Minibinder variants against a Synergistota cupin domain protein

The binder covered a patch of strands and adjoining loops on a cupin domain-containing protein from Synergistota. The strands presented mostly nonpolar and aromatic side chains, while the loops mixed nonpolar residues with a histidine and several acidic groups. Nothing was measured at the bench: all structures and outcomes here are computed predictions.

Target sequence: MEQGIVVKNTAELEHSTVGDLCSLAEVLHPKNEKLPFCGFSLSHAEILPHGCTIPHRMMKSSEVYWVIEGSGTLFINGTPVALKKGIAVMVPPSAEQYAVNDSDKILEFLCIVSPPWDKSDEEII

Starting binder sequence: SKRRENLRRAKKMALAIVEAYKENGVKFNAKKLEEILSNYMRVIGLSESDIKKILEKAKKAKSYSEFYSEVKKAVEAL

Backbone model:
Amino acid sequence: MEQGIVVKNTAELEHSTVGDLCSLAEVLHPKNEKLPFCGFSLSHAEILPHGCTIPHRMMKSSEVYWVIEGSGTLFINGTPVALKKGIAVMVPPSAEQYAVNDSDKILEFLCIVSPPWDKSDEEII
Amino acid sequence: SKRRENLRRAKKMALAIVEAYKENGVKFNAKKLEEILSNYMRVIGLSESDIKKILEKAKKAKSYSEFYSEVKKAVEAL
């Protein structure tokens, strides 16, 4: 019986890397899980020590960064926002964004994208 | 030293950004690359003097190849 219950373990997910800078795994996406009521997608990201994400913007979707471990800086349209465990940051649509890990430890965070992430909505800058 | 390590990281990051941008077909923009790399270098702890020296010629580059070449030369001279 399917009731729209989906369980994911990030330790079991395949992460894609971007060079030696960061890794990302899609945890939940309504297209993959048949969740028509779900208005967001969820990913798990890690930025390696002294790495960063590729600058980008989501043209229509907002993006929330929710830091699990580590520290760093999120640049939003050039404005730095400090990241540390427990910090959540809302990035509005069309804002240029990228995160930098200036520490010797992995920066680990979740990304919540609403409406759900779509490749056609992402612009690499 | 920490400075030497950060100089090496800046060079590695410049290459990574340039390669990622080329791979994704992003139009070359020296001013944008300068902005991103200077923010990175400042965050990891390079001095404003070092940042200026590293980007002085690179910010005038007209291609990805030239941009990285000038960053590499400047870093290696420090």

The 78-residue binder met this surface with two helices. Helix 1 ran from the target's His50 and Leu21 to its C-terminal Ile124 and Ile125, and helix 2 lay across the target's Phe75, Tyr98 and Val100. Each design was made from, and compared with, the best design so far, initially the starting binder.

Design 1. Y40D, in helix 2, made the binder far less likely to bind, by the model. Tyr40 had hydrogen-bonded to the backbone of the target's His50 and rested against its Val100. With aspartate, the binder could not be placed reliably. A short, charged side chain probably could neither reach that backbone nor cover the nonpolar valine.

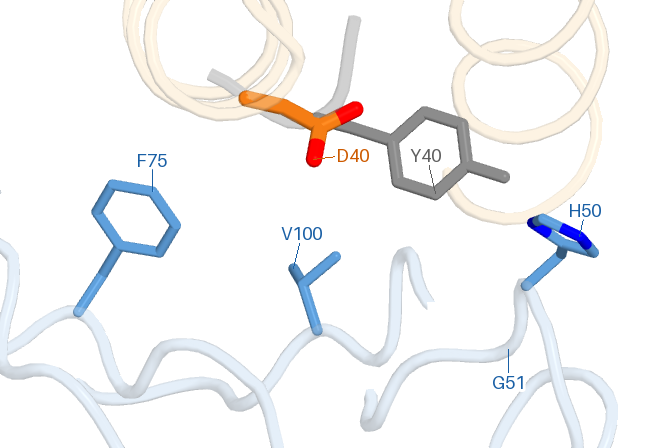
Y40D near target His50, Gly51, Phe75 and Val100, with the old side chain in gray, the new one in orange and target residues in blue. These views use one predicted model apiece and draw its polar contacts as dashes; the description keeps to bonds found in a majority of the models.

Design 2. With M13W in helix 1, the predicted likelihood of binding stayed about the same. Met13 had touched the target's Leu21, Gly51 and Cys52. Tryptophan exchanged Cys52 for His50 and hydrogen-bonded to its backbone, while binder Ala20 replaced Ala16 against target Leu21. The large ring seemed to be accommodated without net benefit, and methionine was retained.

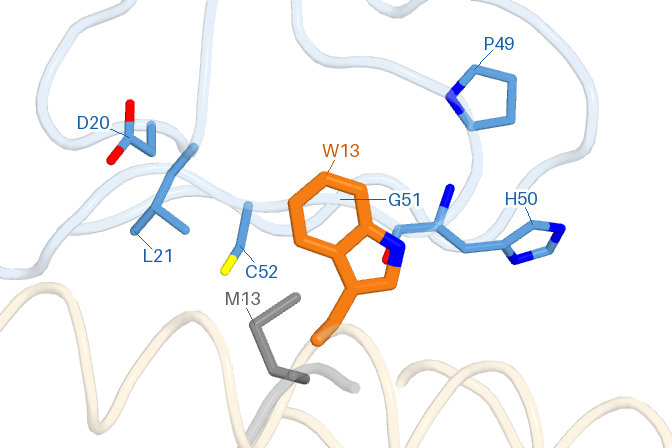
M13W beside target Leu21, His50, Gly51 and Cys52.

Design 3. The model rated K32W, in helix 2, far less likely to bind. Lys32 had formed a salt bridge with the target's Glu96 and lain against its Ile125, and the variant had no dependable binding geometry. Loss of the charge pair was a plausible cause, perhaps compounded by the bulk of the ring.

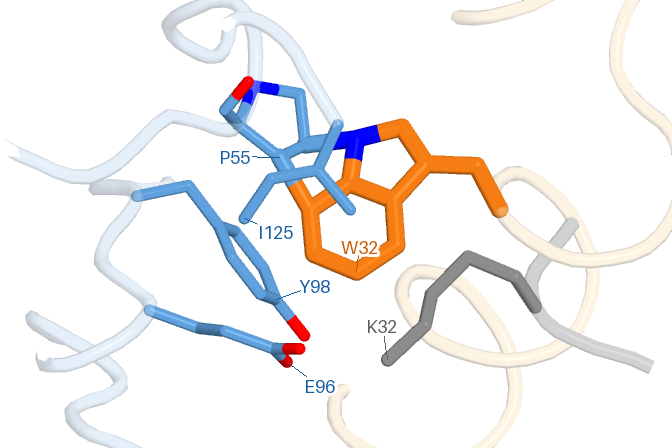
K32W with target Pro55, Glu96, Tyr98 and Ile125.

Design 4. N39I, in helix 2, left the binder about as likely to bind in the model. Asn39 had touched the target's Phe75 and hydrogen-bonded to its Tyr98, whereas isoleucine lay against both rings. Added nonpolar contact may have offset the lost bond. The substitution was not carried forward.

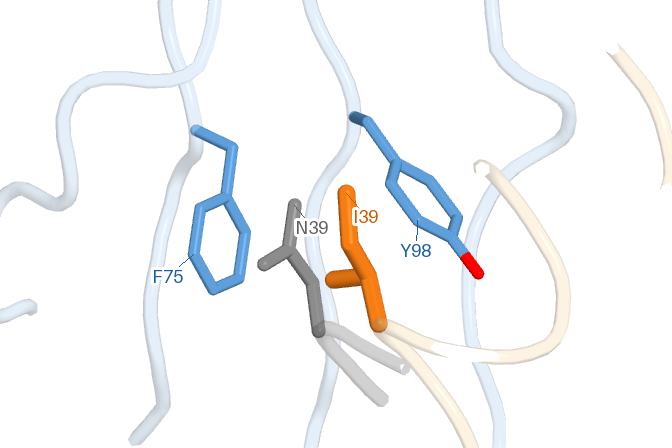
N39I beside target Phe75 and Tyr98.

Design 5. Binding was predicted to be less likely with K32N. No convincing complex emerged to show what replaced the lysine's contacts. Asparagine is polar but short and neutral, so it could not reproduce the salt bridge to the target's Glu96.

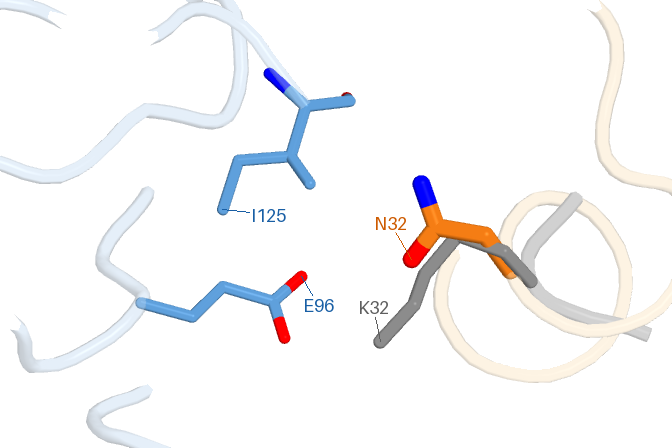
K32N with target Glu96 and Ile125.

Design 6. K32M lowered the modelled likelihood of binding, and the binder's placement was uncertain. Methionine resembles the long nonpolar stem of lysine but lacks its charged tip. Together with designs 3 and 5, this suggested that the charge facing the target's Glu96 mattered more than contact with its Ile125.

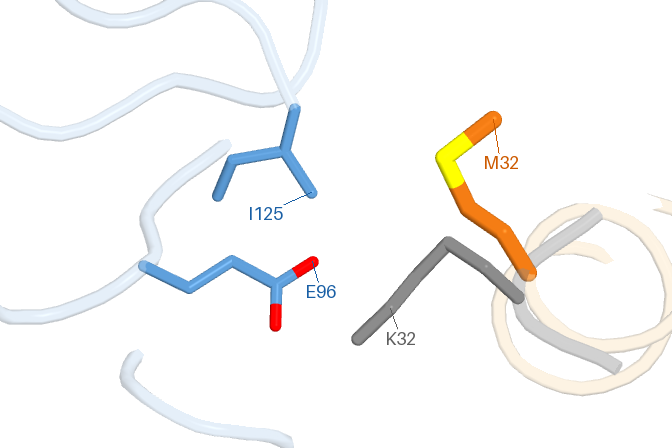
K32M near target Glu96 and Ile125.

Design 7. R9Y and A16L, both in helix 1, together made the binder more likely to bind, by the model. Arg9 had touched and hydrogen-bonded to the target's His50 and formed a salt bridge with its Asp104. Tyrosine kept only the packing against His50, while Leu16 met the target's Leu21 as alanine had. An aromatic ring may suit the histidine, and leucine may cover Leu21 more fully, but this design did not separate the two effects. It became the best design so far.

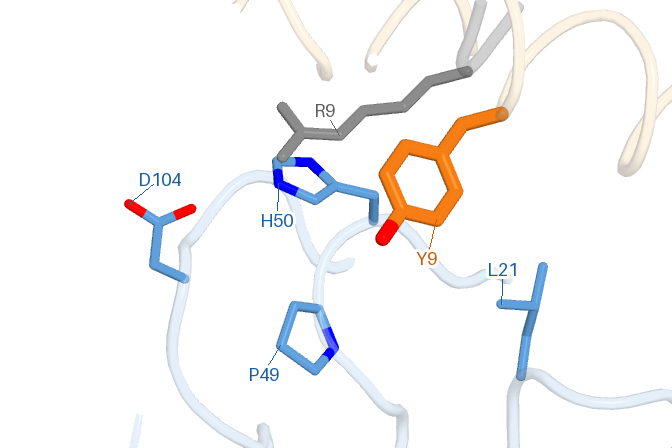
R9Y among target Leu21, Pro49, His50 and Asp104.

Design 8. The helix 1 pair Y21M and N24I came out less likely to bind in the prediction. Tyr21 had touched the target's Ile124 and Ile125 and hydrogen-bonded to the Ile125 backbone, and binder Asn24 had also touched Ile124. Methionine and isoleucine instead met the target's Pro55 and Ile54, respectively, and binder Ala20, Tyr40 and Val43 lost some packing. Releasing the target's C terminus may explain the decline, though neither substitution could be blamed alone.

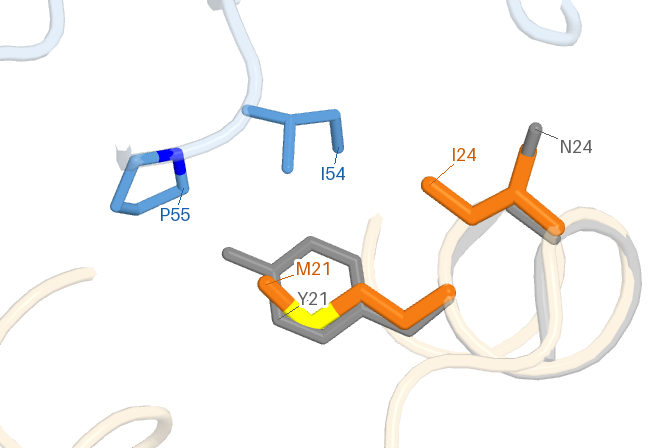
Y21M and N24I near target Ile54 and Pro55, with the old binder laid onto the new pose.

Design 9. With V43N in helix 2, predicted binding became far less likely. Val43 had nestled among the target's Thr73, Phe75, Val100 and Asp102, and the variant found no reliable position. Asparagine is of similar size, so the likely problem was burying a polar amide against a largely nonpolar patch.

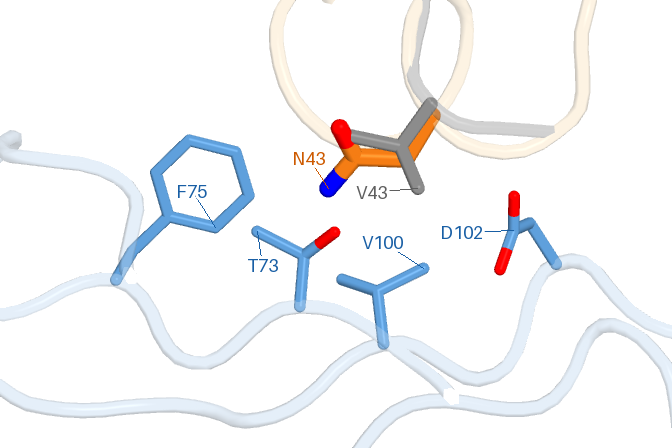
V43N laid onto the earlier design's pose, with target Thr73, Phe75, Val100 and Asp102.

Design 10. M13R was far less likely to bind, according to the model. Methionine's fit against the target's Leu21, Gly51 and Cys52 gave way to an uncertain complex. Since tryptophan had been tolerated here in the starting binder, charge seemed a likelier cause than size.

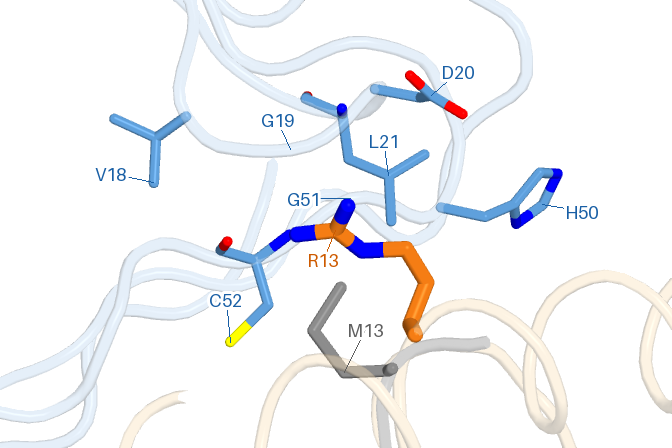
M13R laid onto the earlier design's pose, near target Asp20, Leu21, His50, Gly51 and Cys52.

Design 11. V43S sharply reduced the computed likelihood of binding. Serine only grazed the target's Phe75, Val100 and Asp102, and valine's contact with target Thr73 was gone. As with asparagine, the result pointed to a need for nonpolar bulk at this spot.

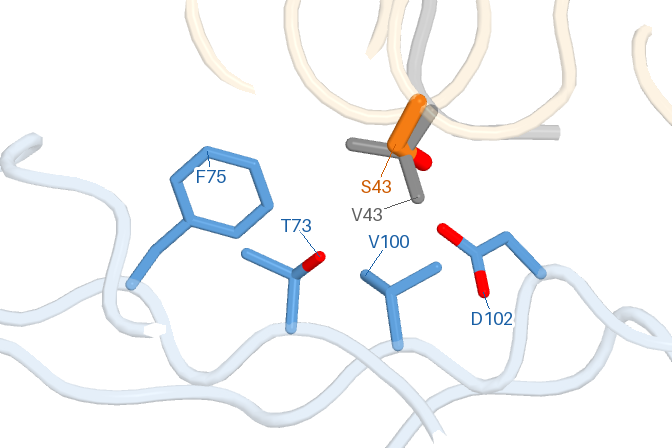
V43S facing target Thr73, Phe75, Val100 and Asp102.

Design 12. Combining Y40F and I44Q in helix 2 left the binder far less likely to bind, by the model. Tyr40 had lain against the target's His50, Cys52 and Val100, and binder Ile44 against target Asp102. The variant could not be positioned with confidence. Phenylalanine lacks the hydroxyl that bonded to the His50 backbone, and glutamine made a nonpolar position polar, so either or both could have been responsible.

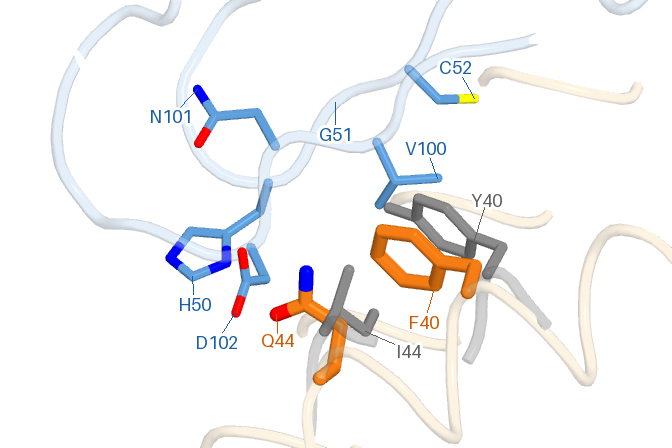
Y40F and I44Q with target His50, Cys52, Val100 and Asp102.

Design 13. The model judged Y9L less likely to bind. Leucine still touched the target's His50, but binder Tyr40 lost contact with target Cys52. A flat aromatic ring probably matched the histidine better than a branched aliphatic side chain did.

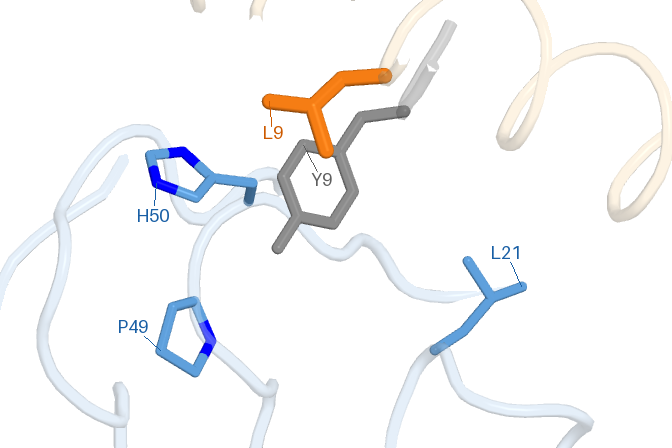
Y9L beside target Leu21, Pro49 and His50.

Design 14. K32Y with V43N made binding far less likely in the model, and no trustworthy arrangement was found. The pair removed both the lysine that bridged to the target's Glu96 and the valine seated by its Phe75 and Val100. V43N alone had caused a large drop in design 9, so the tyrosine's share remained unknown.

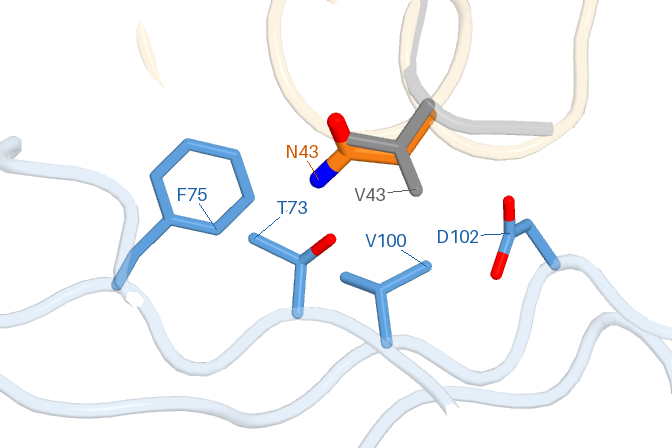
V43N near target Thr73, Phe75, Val100 and Asp102, with the variant laid onto the earlier design's pose.

Design 15. Y21K, in helix 1, was predicted to be more likely to bind. Lysine kept tyrosine's packing and backbone hydrogen bond with the target's Ile125 but gave up Ile124, and binder Lys12 gained contact with target Leu21. A flexible, positive side chain may suit the end of the target chain, where a free carboxylate is expected. The substitution joined R9Y and A16L in the best design so far.

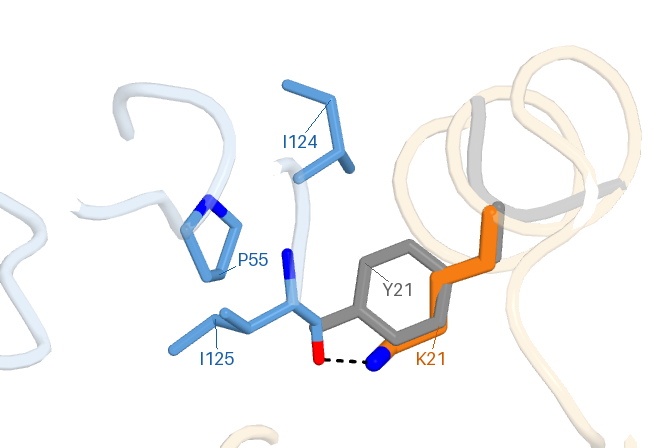
Y21K with target Pro55, Ile124 and Ile125.

Design 16. K2E and Y9R, both in helix 1, gave a binder that the model found far less likely to bind. Lys2 had only brushed the target's Asp104, and glutamate made no lasting contact. Arginine stayed against target His50 as tyrosine had. Binder Lys12, Met13 and Val26 lost contacts, although Leu16 gained one with target Ile54. Repulsion between glutamate and Asp104, loss of the aromatic ring, or both may have contributed.

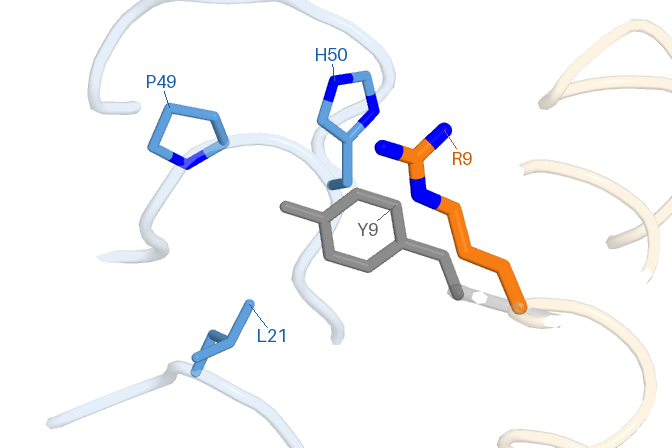
Y9R beside target Leu21, Pro49 and His50.

Design 17. With V18I in helix 1, the binder became more likely to bind, by the model. Neither valine nor isoleucine made a persistent contact with the target, though binder Asn39 gained packing against target Tyr98. The contacts did not clearly explain the result, which may have reflected packing within the binder. This became the best design so far.

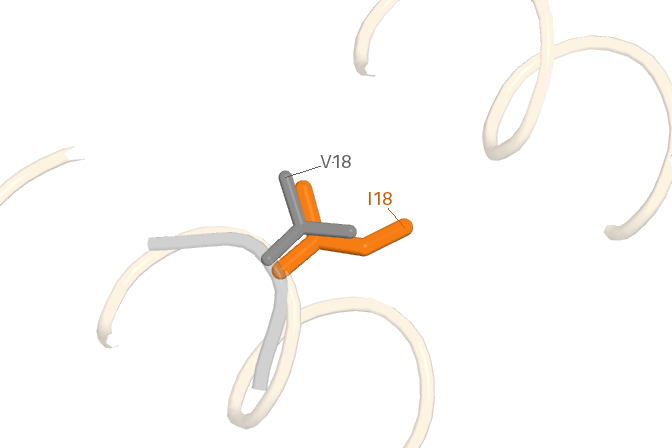
V18I, with no target residue close enough to be drawn.

Design 18. N39L reduced the predicted likelihood of binding. Leucine kept contact with the target's Phe75 but lost asparagine's packing and hydrogen bond with its Tyr98, which bonded instead to the backbone of binder Ile36. Binder Ile44 also lost touch with target His50. Isoleucine had retained both rings at no evident cost in design 4, so losing side-chain contact with Tyr98 altogether may have mattered more than losing the hydrogen bond.

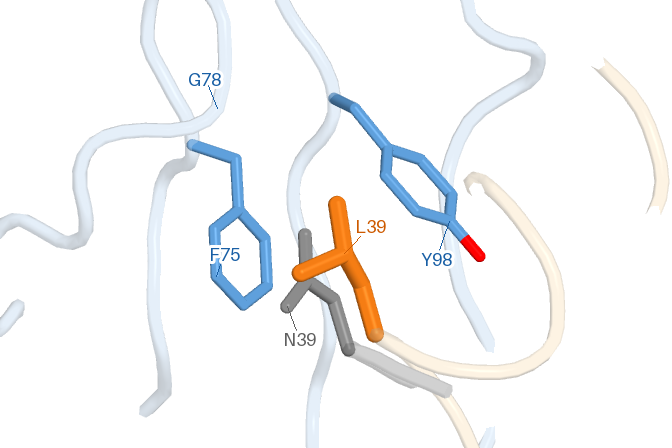
N39L with target Phe75, Gly78 and Tyr98.

Design 19. Y9R and K21Y restored two starting residues and made binding far less likely, by the model. Arginine touched and hydrogen-bonded to the target's His50, while tyrosine kept lysine's contacts with target Ile125 and added Ile124. Elsewhere, binder Glu35 came close to the like-charged target Glu96, and binder Asn39 and Ile44 lost packing. The local contacts alone did not explain the drop, but it agreed with designs 13 and 15, which favored tyrosine at position 9 and lysine at position 21.

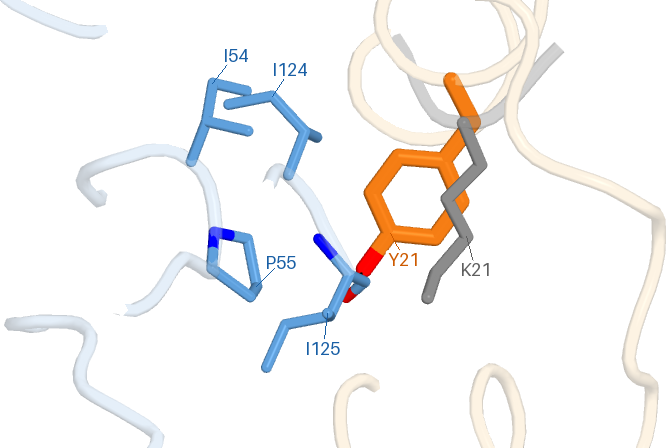
K21Y near target Ile54, Pro55, Ile124 and Ile125.

The best design overall was design 17, carrying R9Y, A16L, V18I and Y21K. By the model, it was far more likely to bind than the starting binder, and its interface was predicted with confidence.

Final binder sequence: SKRRENLRYAKKMALLIIEAKKENGVKFNAKKLEEILSNYMRVIGLSESDIKKILEKAKKAKSYSEFYSEVKKAVEAL

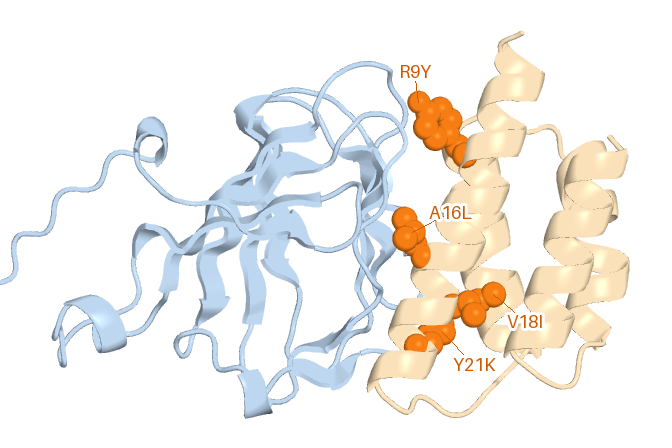
The whole final complex, with the target in pale blue, the binder in pale orange and the side chains that differ from the start as orange spheres.

On binder helix 2, the predictions favored a positive Lys32 opposite the target's Glu96, Tyr40 reaching the target's His50 backbone, and a nonpolar Val43 against its Phe75 and Val100. Position 39 did best with a side chain that engaged both target Phe75 and Tyr98, as asparagine and isoleucine did.

On helix 1, they favored an aromatic residue at position 9 against the target's His50, a large nonpolar residue at 13 by its Leu21, and lysine at 21 bonding to its Ile125 backbone. Isoleucine at 18 helped without steady target contact, while leucine at 16 was supported only as part of a pair. The changes to avoid, by the model, were removing the charge at binder position 32, putting arginine at 13 or aspartate at 40, and placing a polar side chain at 43.